# Mutating a nanobody against an Alteromonas protein

The target is the regulator of ribonuclease activity B domain-containing protein from a species of Alteromonas.

Target sequence: MFFSLMAKAELFKRNTNGNLQVINALINAGSAPKNLHPIEHHFYCFEETCIEALKKKGEALGFKLANLGSNIEDGVVYWYGDLIKPEALGLSSINKTNIVMLQLAQDIGAEYDGWGTSVVK

Starting nanobody, numbered sequentially along the chain: QVQLQESGGGLVQAGGSLRLSCAGSGRILDIPLLAWFRQAPGKEREFVSSIVMISGNTVYRDSVKGRFTIARDNAANAVYLQMNSLKPEDTAVYYCAALRIRNGEHYWGQGTQVTVSS

Structure prediction before any mutation:
């Protein structure tokens, strides 16, 4: 674990400020927040073994790894993928999952790029 | 926030060596990828080397493989680029970067000049 306790608290605050905005946008677009949404958590990796670790650890947490790919930008190779689980649009549960995803990203050397989902009426 | 500062540049004869340092303020260890780029006058910035901070895995531009070595020193909150067998074509401003893929967000140092004379 390379995060201090203060660093984790700061990352948590940054992420949760945006979650309410996303949930409200989905509700305004017609989502029923109590229904299960296919919530996707987006990750970037800088080595292929990080994707393997993301799959293993993500599945142990009850998520499915999907939407895999790779790209090269200015000589830097990266991989991307999503951890997906059907869940209701609950602010508290999404905030809690964000902490888990941030910690996972730090543990495996990935970048956590937030979450998204489709409208579910 | 991450702030990066390069040092160790200078003037050296072909075949010589230099060691560049990239010191971070704040939590450089929170950044998953640190990299060195270089830019010669009138040319585009190009990738030189990178290191995945948690694993230590390294990548090198083909033209520097075997001559350059990137390494981290977590205790010093720093990354180094050891440059051996320098050639005039290595002349450039060298930049340290902490890279996030999300939204193309990058943190850059101000650069350090490396000049290799024939």
């Amino acid at each position: 674990m390379f995060f201090s306790l203060m660093a984790k608290a700061e990352l948590f605050k940054r992420n949760t400020n945006g979650n309410l905005q996303v949930i409200n946008a989905l509700i305004n677009a017609g989502s029923a927040p109590k229904n299960l949404h296919p919530i996707e958590h987006h990750f970037y990796c800088f080595e292929e073994t990080c994707i393997e670790a993301l799959k293993k650890k993500g599945e142990a947490l009850g998520f499915k790894l999907a939407n895999l790919g790779s790209n090269i930008e200015d000589g830097v190779v990266y991989w991307y993928g999503d951890l997906i689980k059907p869940e209701a649009l609950g602010l508290s549960s999404i905030n809690k999952t964000n902490i888990v995803m941030l910690q996972l990203a730090q543990d495996i050397g990935a970048e956590y790029d937030g979450w998204g989902t489709s409208v579910v009426k | 926030q991450v702030q990066l500062q390069e040092s160790g540049g200078g003037l050296v004869q072909a075949g010589g060596s230099l060691r560049l340092s990239c010191a971070g303020s704040g939590r450089i260890l929170d950044i998953p990828l640190l990299a060195w780029f270089r830019q010669a006058p009138g040319k585009e910035r190009e990738f030189v080397s990178s290191i995945v901070m948690i694993s230590g895995n390294t990548v090198y531009r083909d033209s520097v493989k075997g001559r350059f070595t990137i390494a981290r020193d977590n205790a010093a909150n720093a990354v180094y680029l050891q440059m051996n067998s320098l050639k005039p074509e290595d002349t450039a401003v060298y930049y340290c970067a902490a890279l996030r893929i999300r939204n193309g967000e990058h943190y850059w140092g101000q650069g350090t000049q490396v000049t290799v004379s024939s």

Every structure and binding effect described here is computed rather than measured.

## Mutant 1

Q: Should I expect L33M to leave binding to the target intact, or change it?

A: Expect a change for the worse. In the parent, meaning the best design so far, CDR1 residue Leu33 rests against target Phe46. With methionine, the nanobody cannot be placed reliably. Both side chains are hydrophobic, so leucine's branched, less flexible shape may be what suits the ring. The starting design remains the parent.

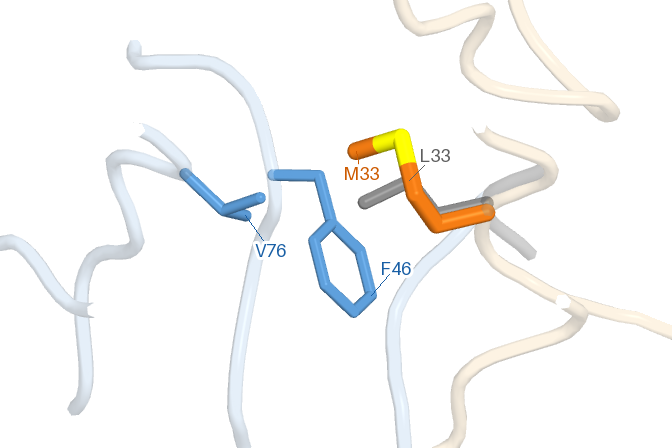
L33M is overlaid on the parent's pose, with the old side chain gray, the new one orange, and target Phe46 and Val76 blue. Each close-up shows one of several predicted models, with close polar atoms joined by dashes; the text follows the consensus of the predictions, so the two can differ.

## Mutant 2

Q: True or false: the L99S mutant would outperform the parent in binding the target.

A: False, it is predicted to underperform. Leu99 in CDR3 only grazes target Phe46 and Val76, yet serine leaves the binding mode uncertain. Such light contacts hardly explain the loss, though a bulky nonpolar residue here may support the loop.

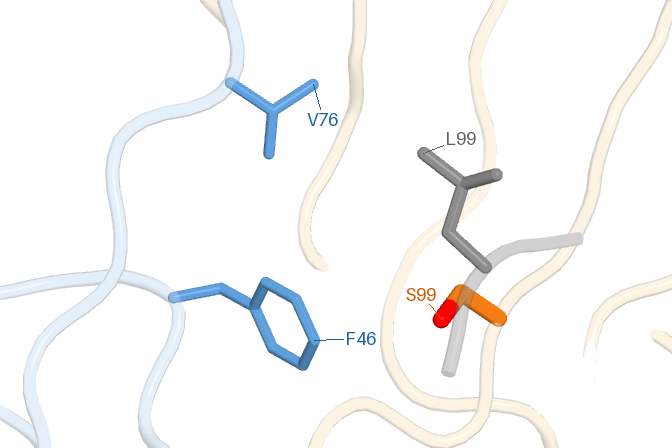
L99S is shown on the parent's pose beside target Phe46 and Val76.

## Mutant 3

Q: How do D30V, L99I and R100L together rate for affinity: positive, negative or null?

A: Negative, by prediction. In the parent, CDR1 Asp30 lies against target Phe3, while CDR3 Leu99 and Arg100 make only glancing contacts, the latter with target Glu111. The mutant has no dependable fit. Replacing two charged residues with greasy ones may be costly, but no single mutation can be blamed.

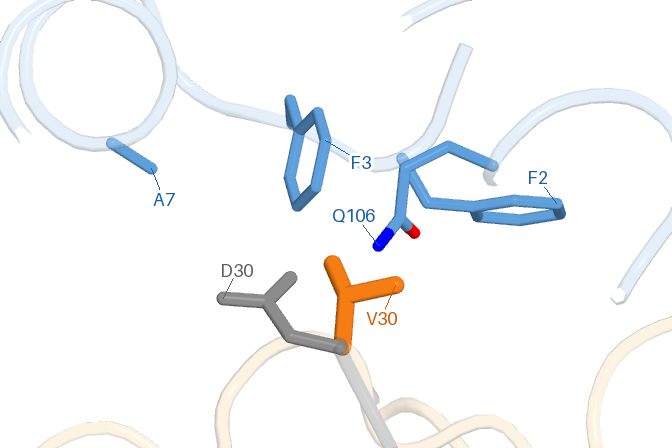
D30V is overlaid on the parent's pose near target Phe2, Phe3, Ala7 and Gln106.

## Mutant 4

Q: Should I expect L33V with I54L to preserve binding, or change it?

A: Expect it to change for the worse. The parent's Leu33 meets target Phe46, and its CDR2 Ile54 meets target Ile108 and Gly109. No convincing complex emerges for the mutant. Valine may be too short to reach the ring, although the altered branching at position 54 could also matter.

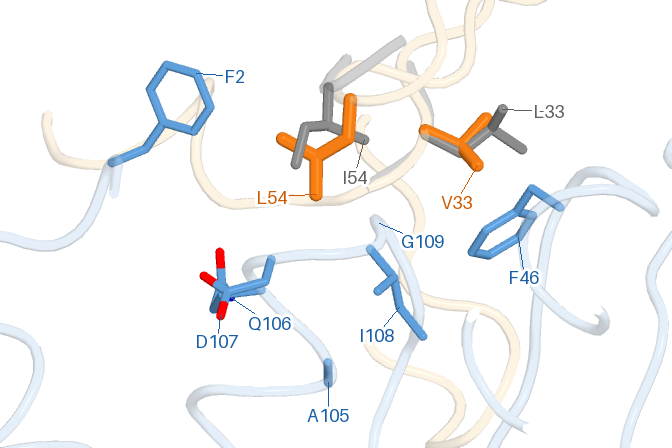
I54L and L33V appear on the parent's pose with target residues including Phe46, Ile108 and Gly109.

## Mutant 5

Q: True or false: V52P would bind the target better than the parent does.

A: False, its modelled binding is worse. Val52 in CDR2 sits against target Phe46 and Glu47, and with proline the placement becomes unreliable. Proline restricts the backbone and removes an amide hydrogen, which could distort this part of CDR2.

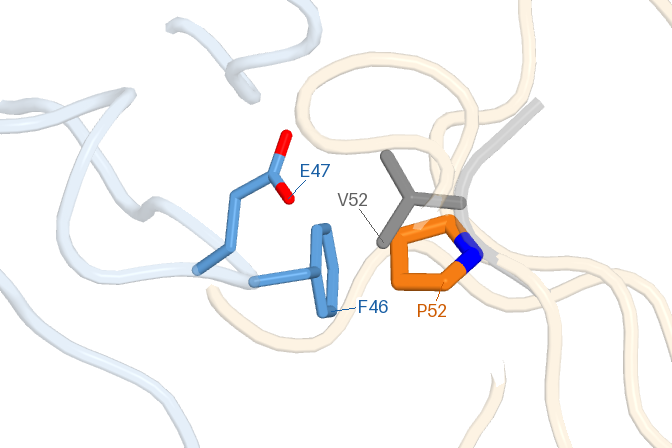
V52P is laid onto the parent's pose next to target Phe46 and Glu47.

## Mutant 6

Q: Is R100H positive, negative or null for affinity?

A: Most likely negative, according to the prediction. The nanobody's Arg100 only brushes target Glu111, but the histidine mutant finds no clear binding position. That faint contact does not explain the result; perhaps a rigid ring fits this part of CDR3 poorly.

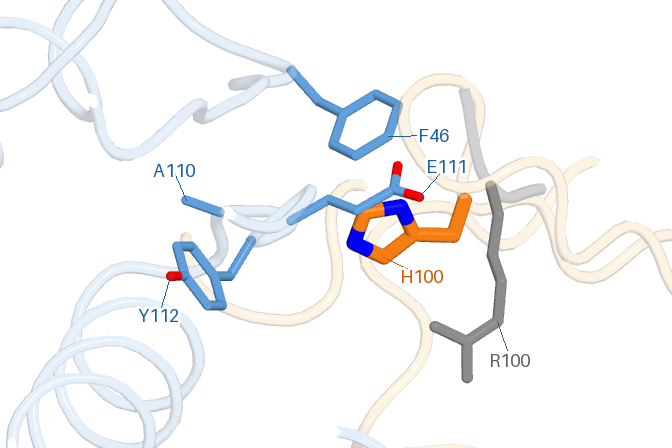
R100H is shown on the parent's pose with target Phe46, Ala110, Glu111 and Tyr112.

## Mutant 7

Q: Should I expect I54T with R102N to leave binding intact, or change it?

A: Expect it to stay about the same. The nanobody's Thr54 keeps contact with target Gly109 but lets go of Ile108. In CDR3, Asn102 retains the backbone hydrogen bond to target Glu111 and replaces arginine's salt bridge to target Asp113 with a hydrogen bond, lying against both acids. Nanobody Leu99 also settles onto target Val76. A neutral polar residue thus seems workable at 102, though the two mutations may offset each other. Neither is carried forward.

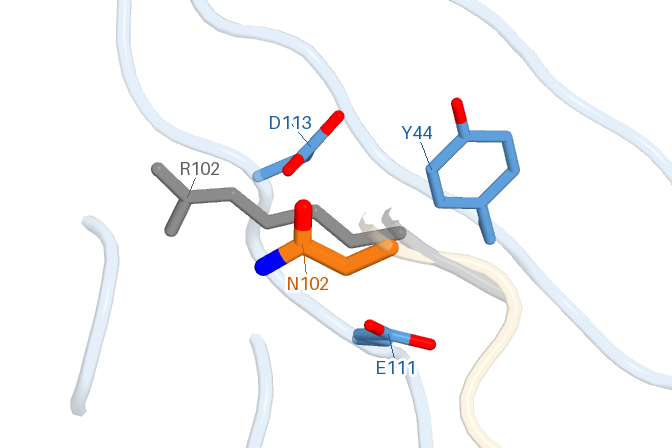
R102N is shown with target Tyr44, Glu111 and Asp113.

## Mutant 8

Q: True or false: a mutant with P32S, L99E and R100S would outperform the parent.

A: False, it is expected to fall short. The parent's CDR1 Pro32 leans on target Phe46, while its Leu99 and Arg100 touch the target lightly. The mutant's pose is uncertain. Losing the proline ring or putting a charge near target Phe46 and Val76 could hurt, but the three effects cannot be separated.

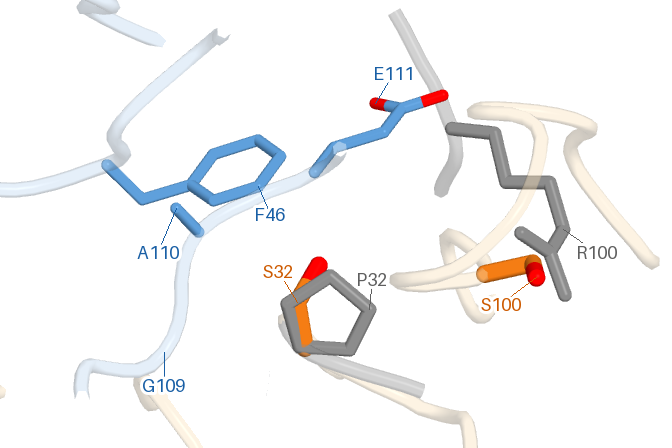
P32S and R100S are overlaid on the parent's pose near target Phe46, Gly109, Ala110 and Glu111.

## Mutant 9

Q: How does P32S with I101A rate for affinity: positive, negative or null?

A: Negative, as modelled. Ile101 in CDR3 nestles among target Tyr44, Phe46 and Tyr78 and makes a backbone hydrogen bond to target Glu111. Alanine could keep that bond but would cover little of the aromatic patch. With the nanobody's Pro32 also gone, lost nonpolar contact plausibly explains why no reliable complex appears.

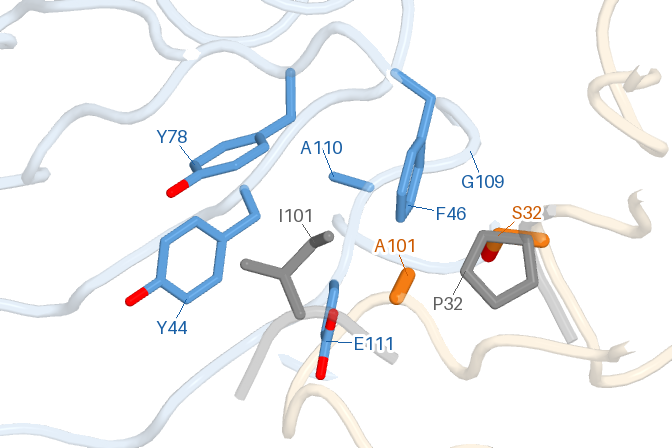
I101A and P32S appear on the parent's pose with target residues including Tyr44, Phe46, Tyr78 and Glu111.

## Mutant 10

Q: Should I expect P32A with R102S to preserve binding, or change it?

A: Expect weaker binding. The nanobody loses the proline ring that meets target Phe46 and the arginine that pairs with target Asp113, and its placement becomes doubtful. Every mutant so far that replaces Pro32 fares worse, but none changes it alone.

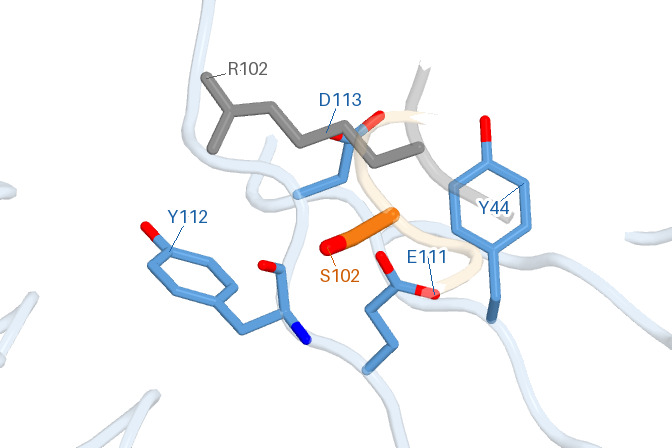
R102S is laid onto the parent's pose beside target Tyr44, Glu111, Tyr112 and Asp113.

## Mutant 11

Q: True or false: N57G would outperform the parent in binding the target.

A: False, the prediction puts it behind. Asn57 in CDR2 forms a hydrogen bond with target Glu47, and the glycine mutant has no well-defined pose. Glycine offers no side-chain donor and may also loosen the loop.

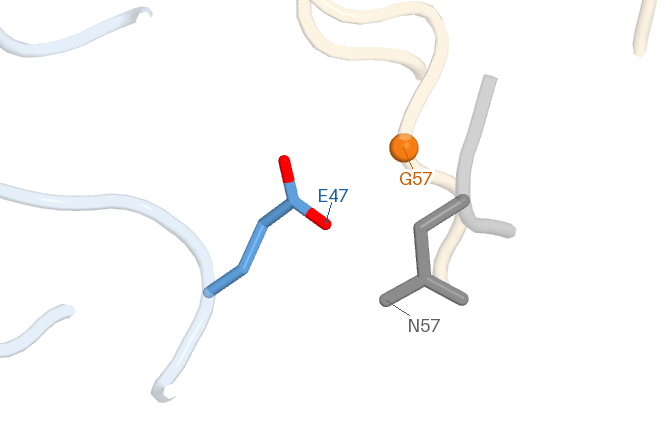
N57G is shown with target Glu47.

## Mutant 12

Q: Is S55N positive, negative or null for affinity?

A: The computed effect is negative. Ser55 in CDR2 also hydrogen-bonds to target Glu47. Asparagine can donate such bonds too, yet it yields no trustworthy complex, suggesting that the spacing here suits a short hydroxyl side chain.

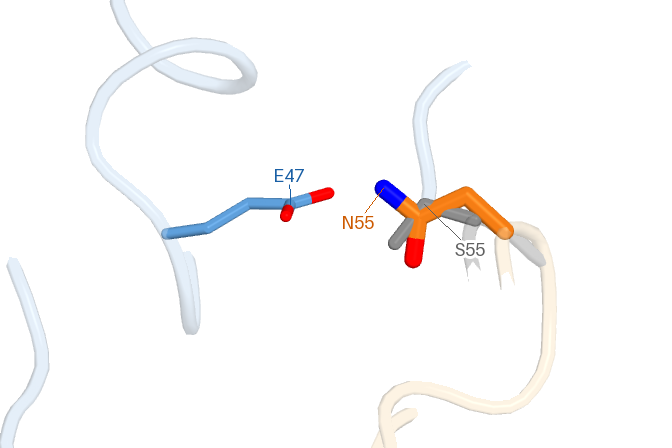
S55N is overlaid on the parent's pose beside target Glu47.

## Mutant 13

Q: Should I expect L33R to leave binding intact, or change it?

A: Expect a change for the worse. A long, charged side chain replaces the leucine against target Phe46, and the binding mode becomes unclear. Together with the methionine and valine results, this suggests that nanobody position 33 needs leucine's shape as well as its nonpolar character. The parent is still the starting design.

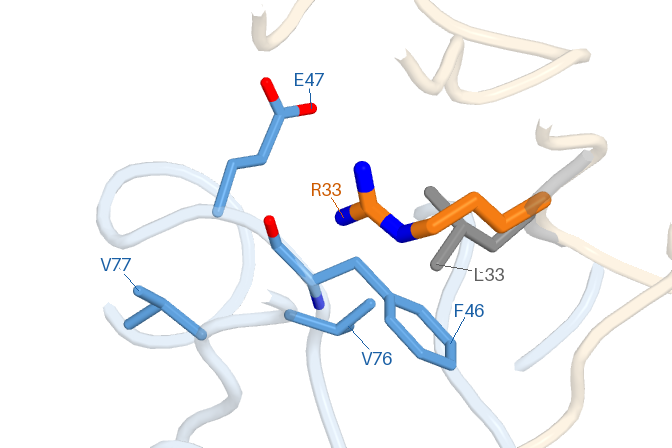
L33R is shown on the parent's pose with target Phe46, Glu47, Val76 and Val77.

## Mutant 14

Q: True or false: a mutant with I54V, N57S and N103D would outperform the parent.

A: True, it is predicted to do far better, and it becomes the parent. In CDR2, Val54 keeps contact with target Gly109 while giving up Ile108, and Ser57 preserves the hydrogen bond to target Glu47. CDR3 position 103 has no steady contact before or after, and nanobody Leu99 now rests on target Val76. Smaller CDR2 side chains may let the nanobody seat better, but these modest shifts do not explain so large a gain or single out one mutation.

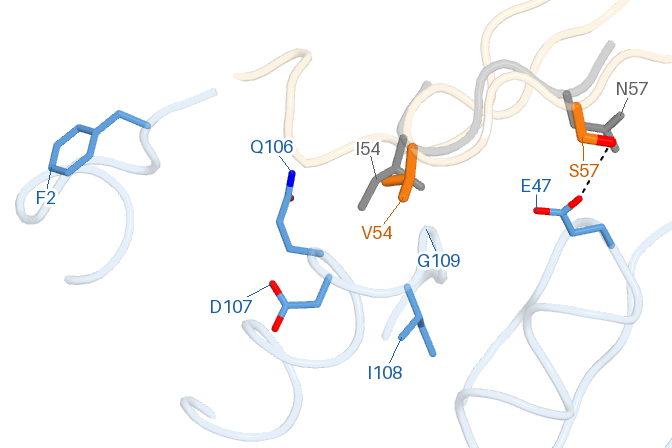
I54V and N57S are shown with target residues including Glu47, Ile108 and Gly109.

## Mutant 15

Q: How does S57G rate for affinity: positive, negative or null?

A: Strongly negative, by prediction, so Ser57 stays. Its hydrogen bond to target Glu47 dwindles to a faint contact with glycine. The nanobody's Arg27 and Arg100 also end up near target Arg14, where like charges may repel. Glycine loses to both asparagine and serine here, which points to a need for a side-chain donor.

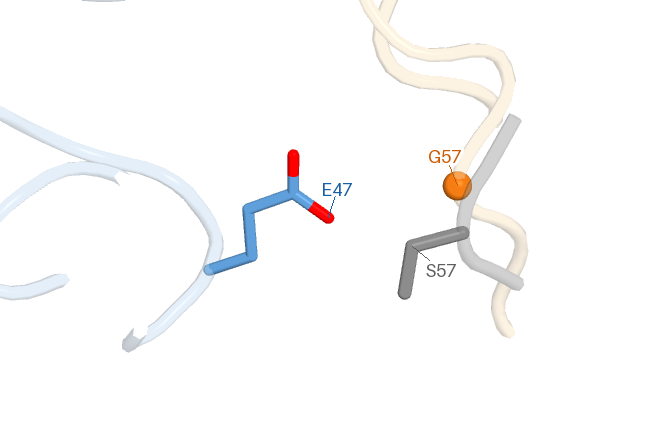
S57G is shown beside target Glu47.

## Mutant 16

Q: Should I expect V54S, L99A and R102G together to preserve binding, or change it?

A: Expect a large change for the worse, leaving the parent in place. Its Val54, Leu99 and Arg102 lie against target Gly109, Val76 and Asp113, respectively. Trimming all three gives no credible pose, probably because contact surface disappears from two loops at once. Glycine might also unsettle the backbone hydrogen bond to target Glu111.

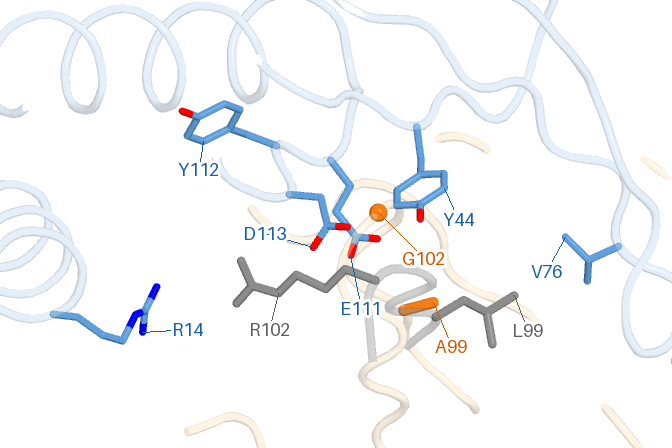
R102G and L99A appear on the parent's pose with target residues including Val76, Glu111 and Asp113.

## Mutant 17

Q: True or false: R100S would bind the target better than the parent does.

A: True, modelled binding improves, and the mutation is kept. In this parent, Arg100 simply lies against target Glu111, whereas Ser100 forms a hydrogen bond with it. Nanobody Pro32 gains contact with the same glutamate. A small hydroxyl side chain may fit where arginine and histidine are too bulky. R100S is also part of mutant 8, showing that a losing combination can contain a mutation that helps in another setting.

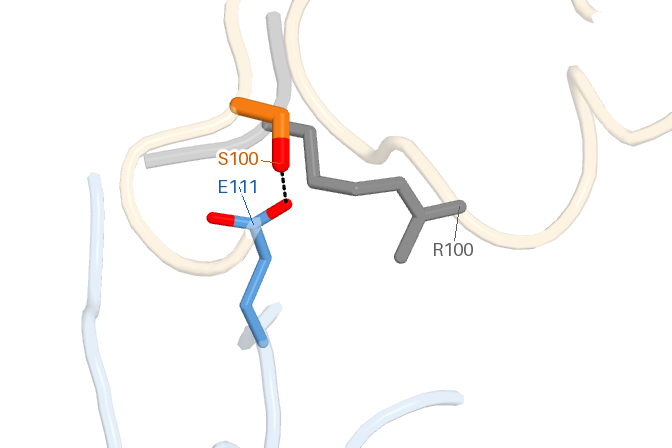
R100S is shown with target Glu111.

## Mutant 18

Q: Is L99I with G104R positive, negative or null for affinity?

A: Positive, according to the prediction, and both are carried forward. In CDR3, Ile99 trades leucine's firmer contact with target Val76 for light touches on target Phe46, Val76 and Glu111. Nanobody position 104 makes no lasting contact as either residue. Added positive charge might suit this acidic surface, but the contacts do not explain the gain, and neither mutation is tested alone.

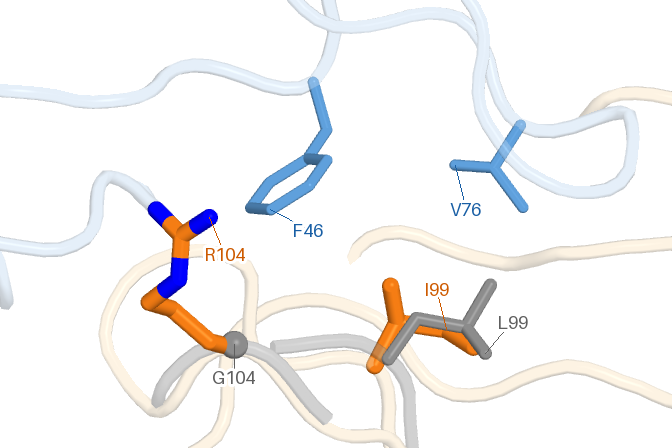
L99I and G104R are shown with target Phe46 and Val76.

## What the target wants from a binder

The best design overall is mutant 18, predicted to bind far better than the start and modelled with a confident interface. It carries I54V, N57S, L99I, R100S, N103D and G104R.

Final sequence: QVQLQESGGGLVQAGGSLRLSCAGSGRILDIPLLAWFRQAPGKEREFVSSIVMVSGSTVYRDSVKGRFTIARDNAANAVYLQMNSLKPEDTAVYYCAAISIRDREHYWGQGTQVTVSS

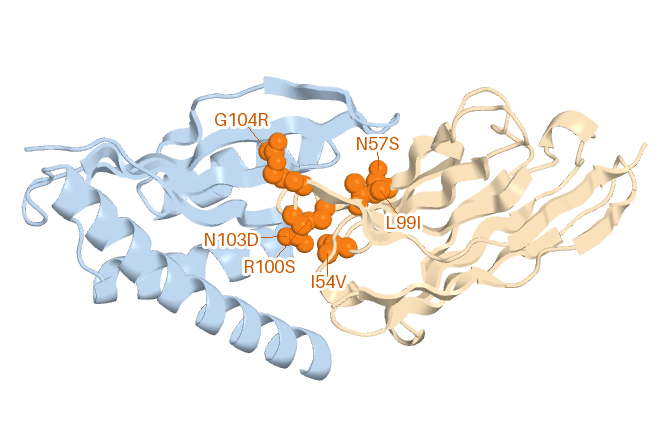
The whole final complex shows the target in pale blue and the nanobody in pale orange, with side chains that differ from the start as orange spheres.

The predictions favor well-fitted nonpolar side chains over the target's aromatic patch: nanobody Pro32 and Leu33 on target Phe46, and nanobody Ile101 among target Tyr44, Phe46 and Tyr78. Framework Phe37 and Phe47 of the nanobody extend the interface over target Asp74, Gly75 and Val76, while its Leu29 and Val54 meet target Phe3 and Gly109, respectively. Position 99 appears to suit leucine or isoleucine.

For the target's acidic residues, the predictions favor hydrogen-bond donors, often small ones: nanobody Ser55 and Ser57 for target Glu47, and nanobody Ser100 for target Glu111. Nanobody positions 101 and 102 add backbone bonds to that second glutamate, and arginine, or possibly asparagine, at 102 reaches target Asp113.

They disfavor replacing the nanobody's Leu33, proline at 52, asparagine at 55, glycine at 57, serine at 99 and histidine at 100. Shrinking its Pro32 or Ile101 also looks risky, although that evidence comes only from combined mutations.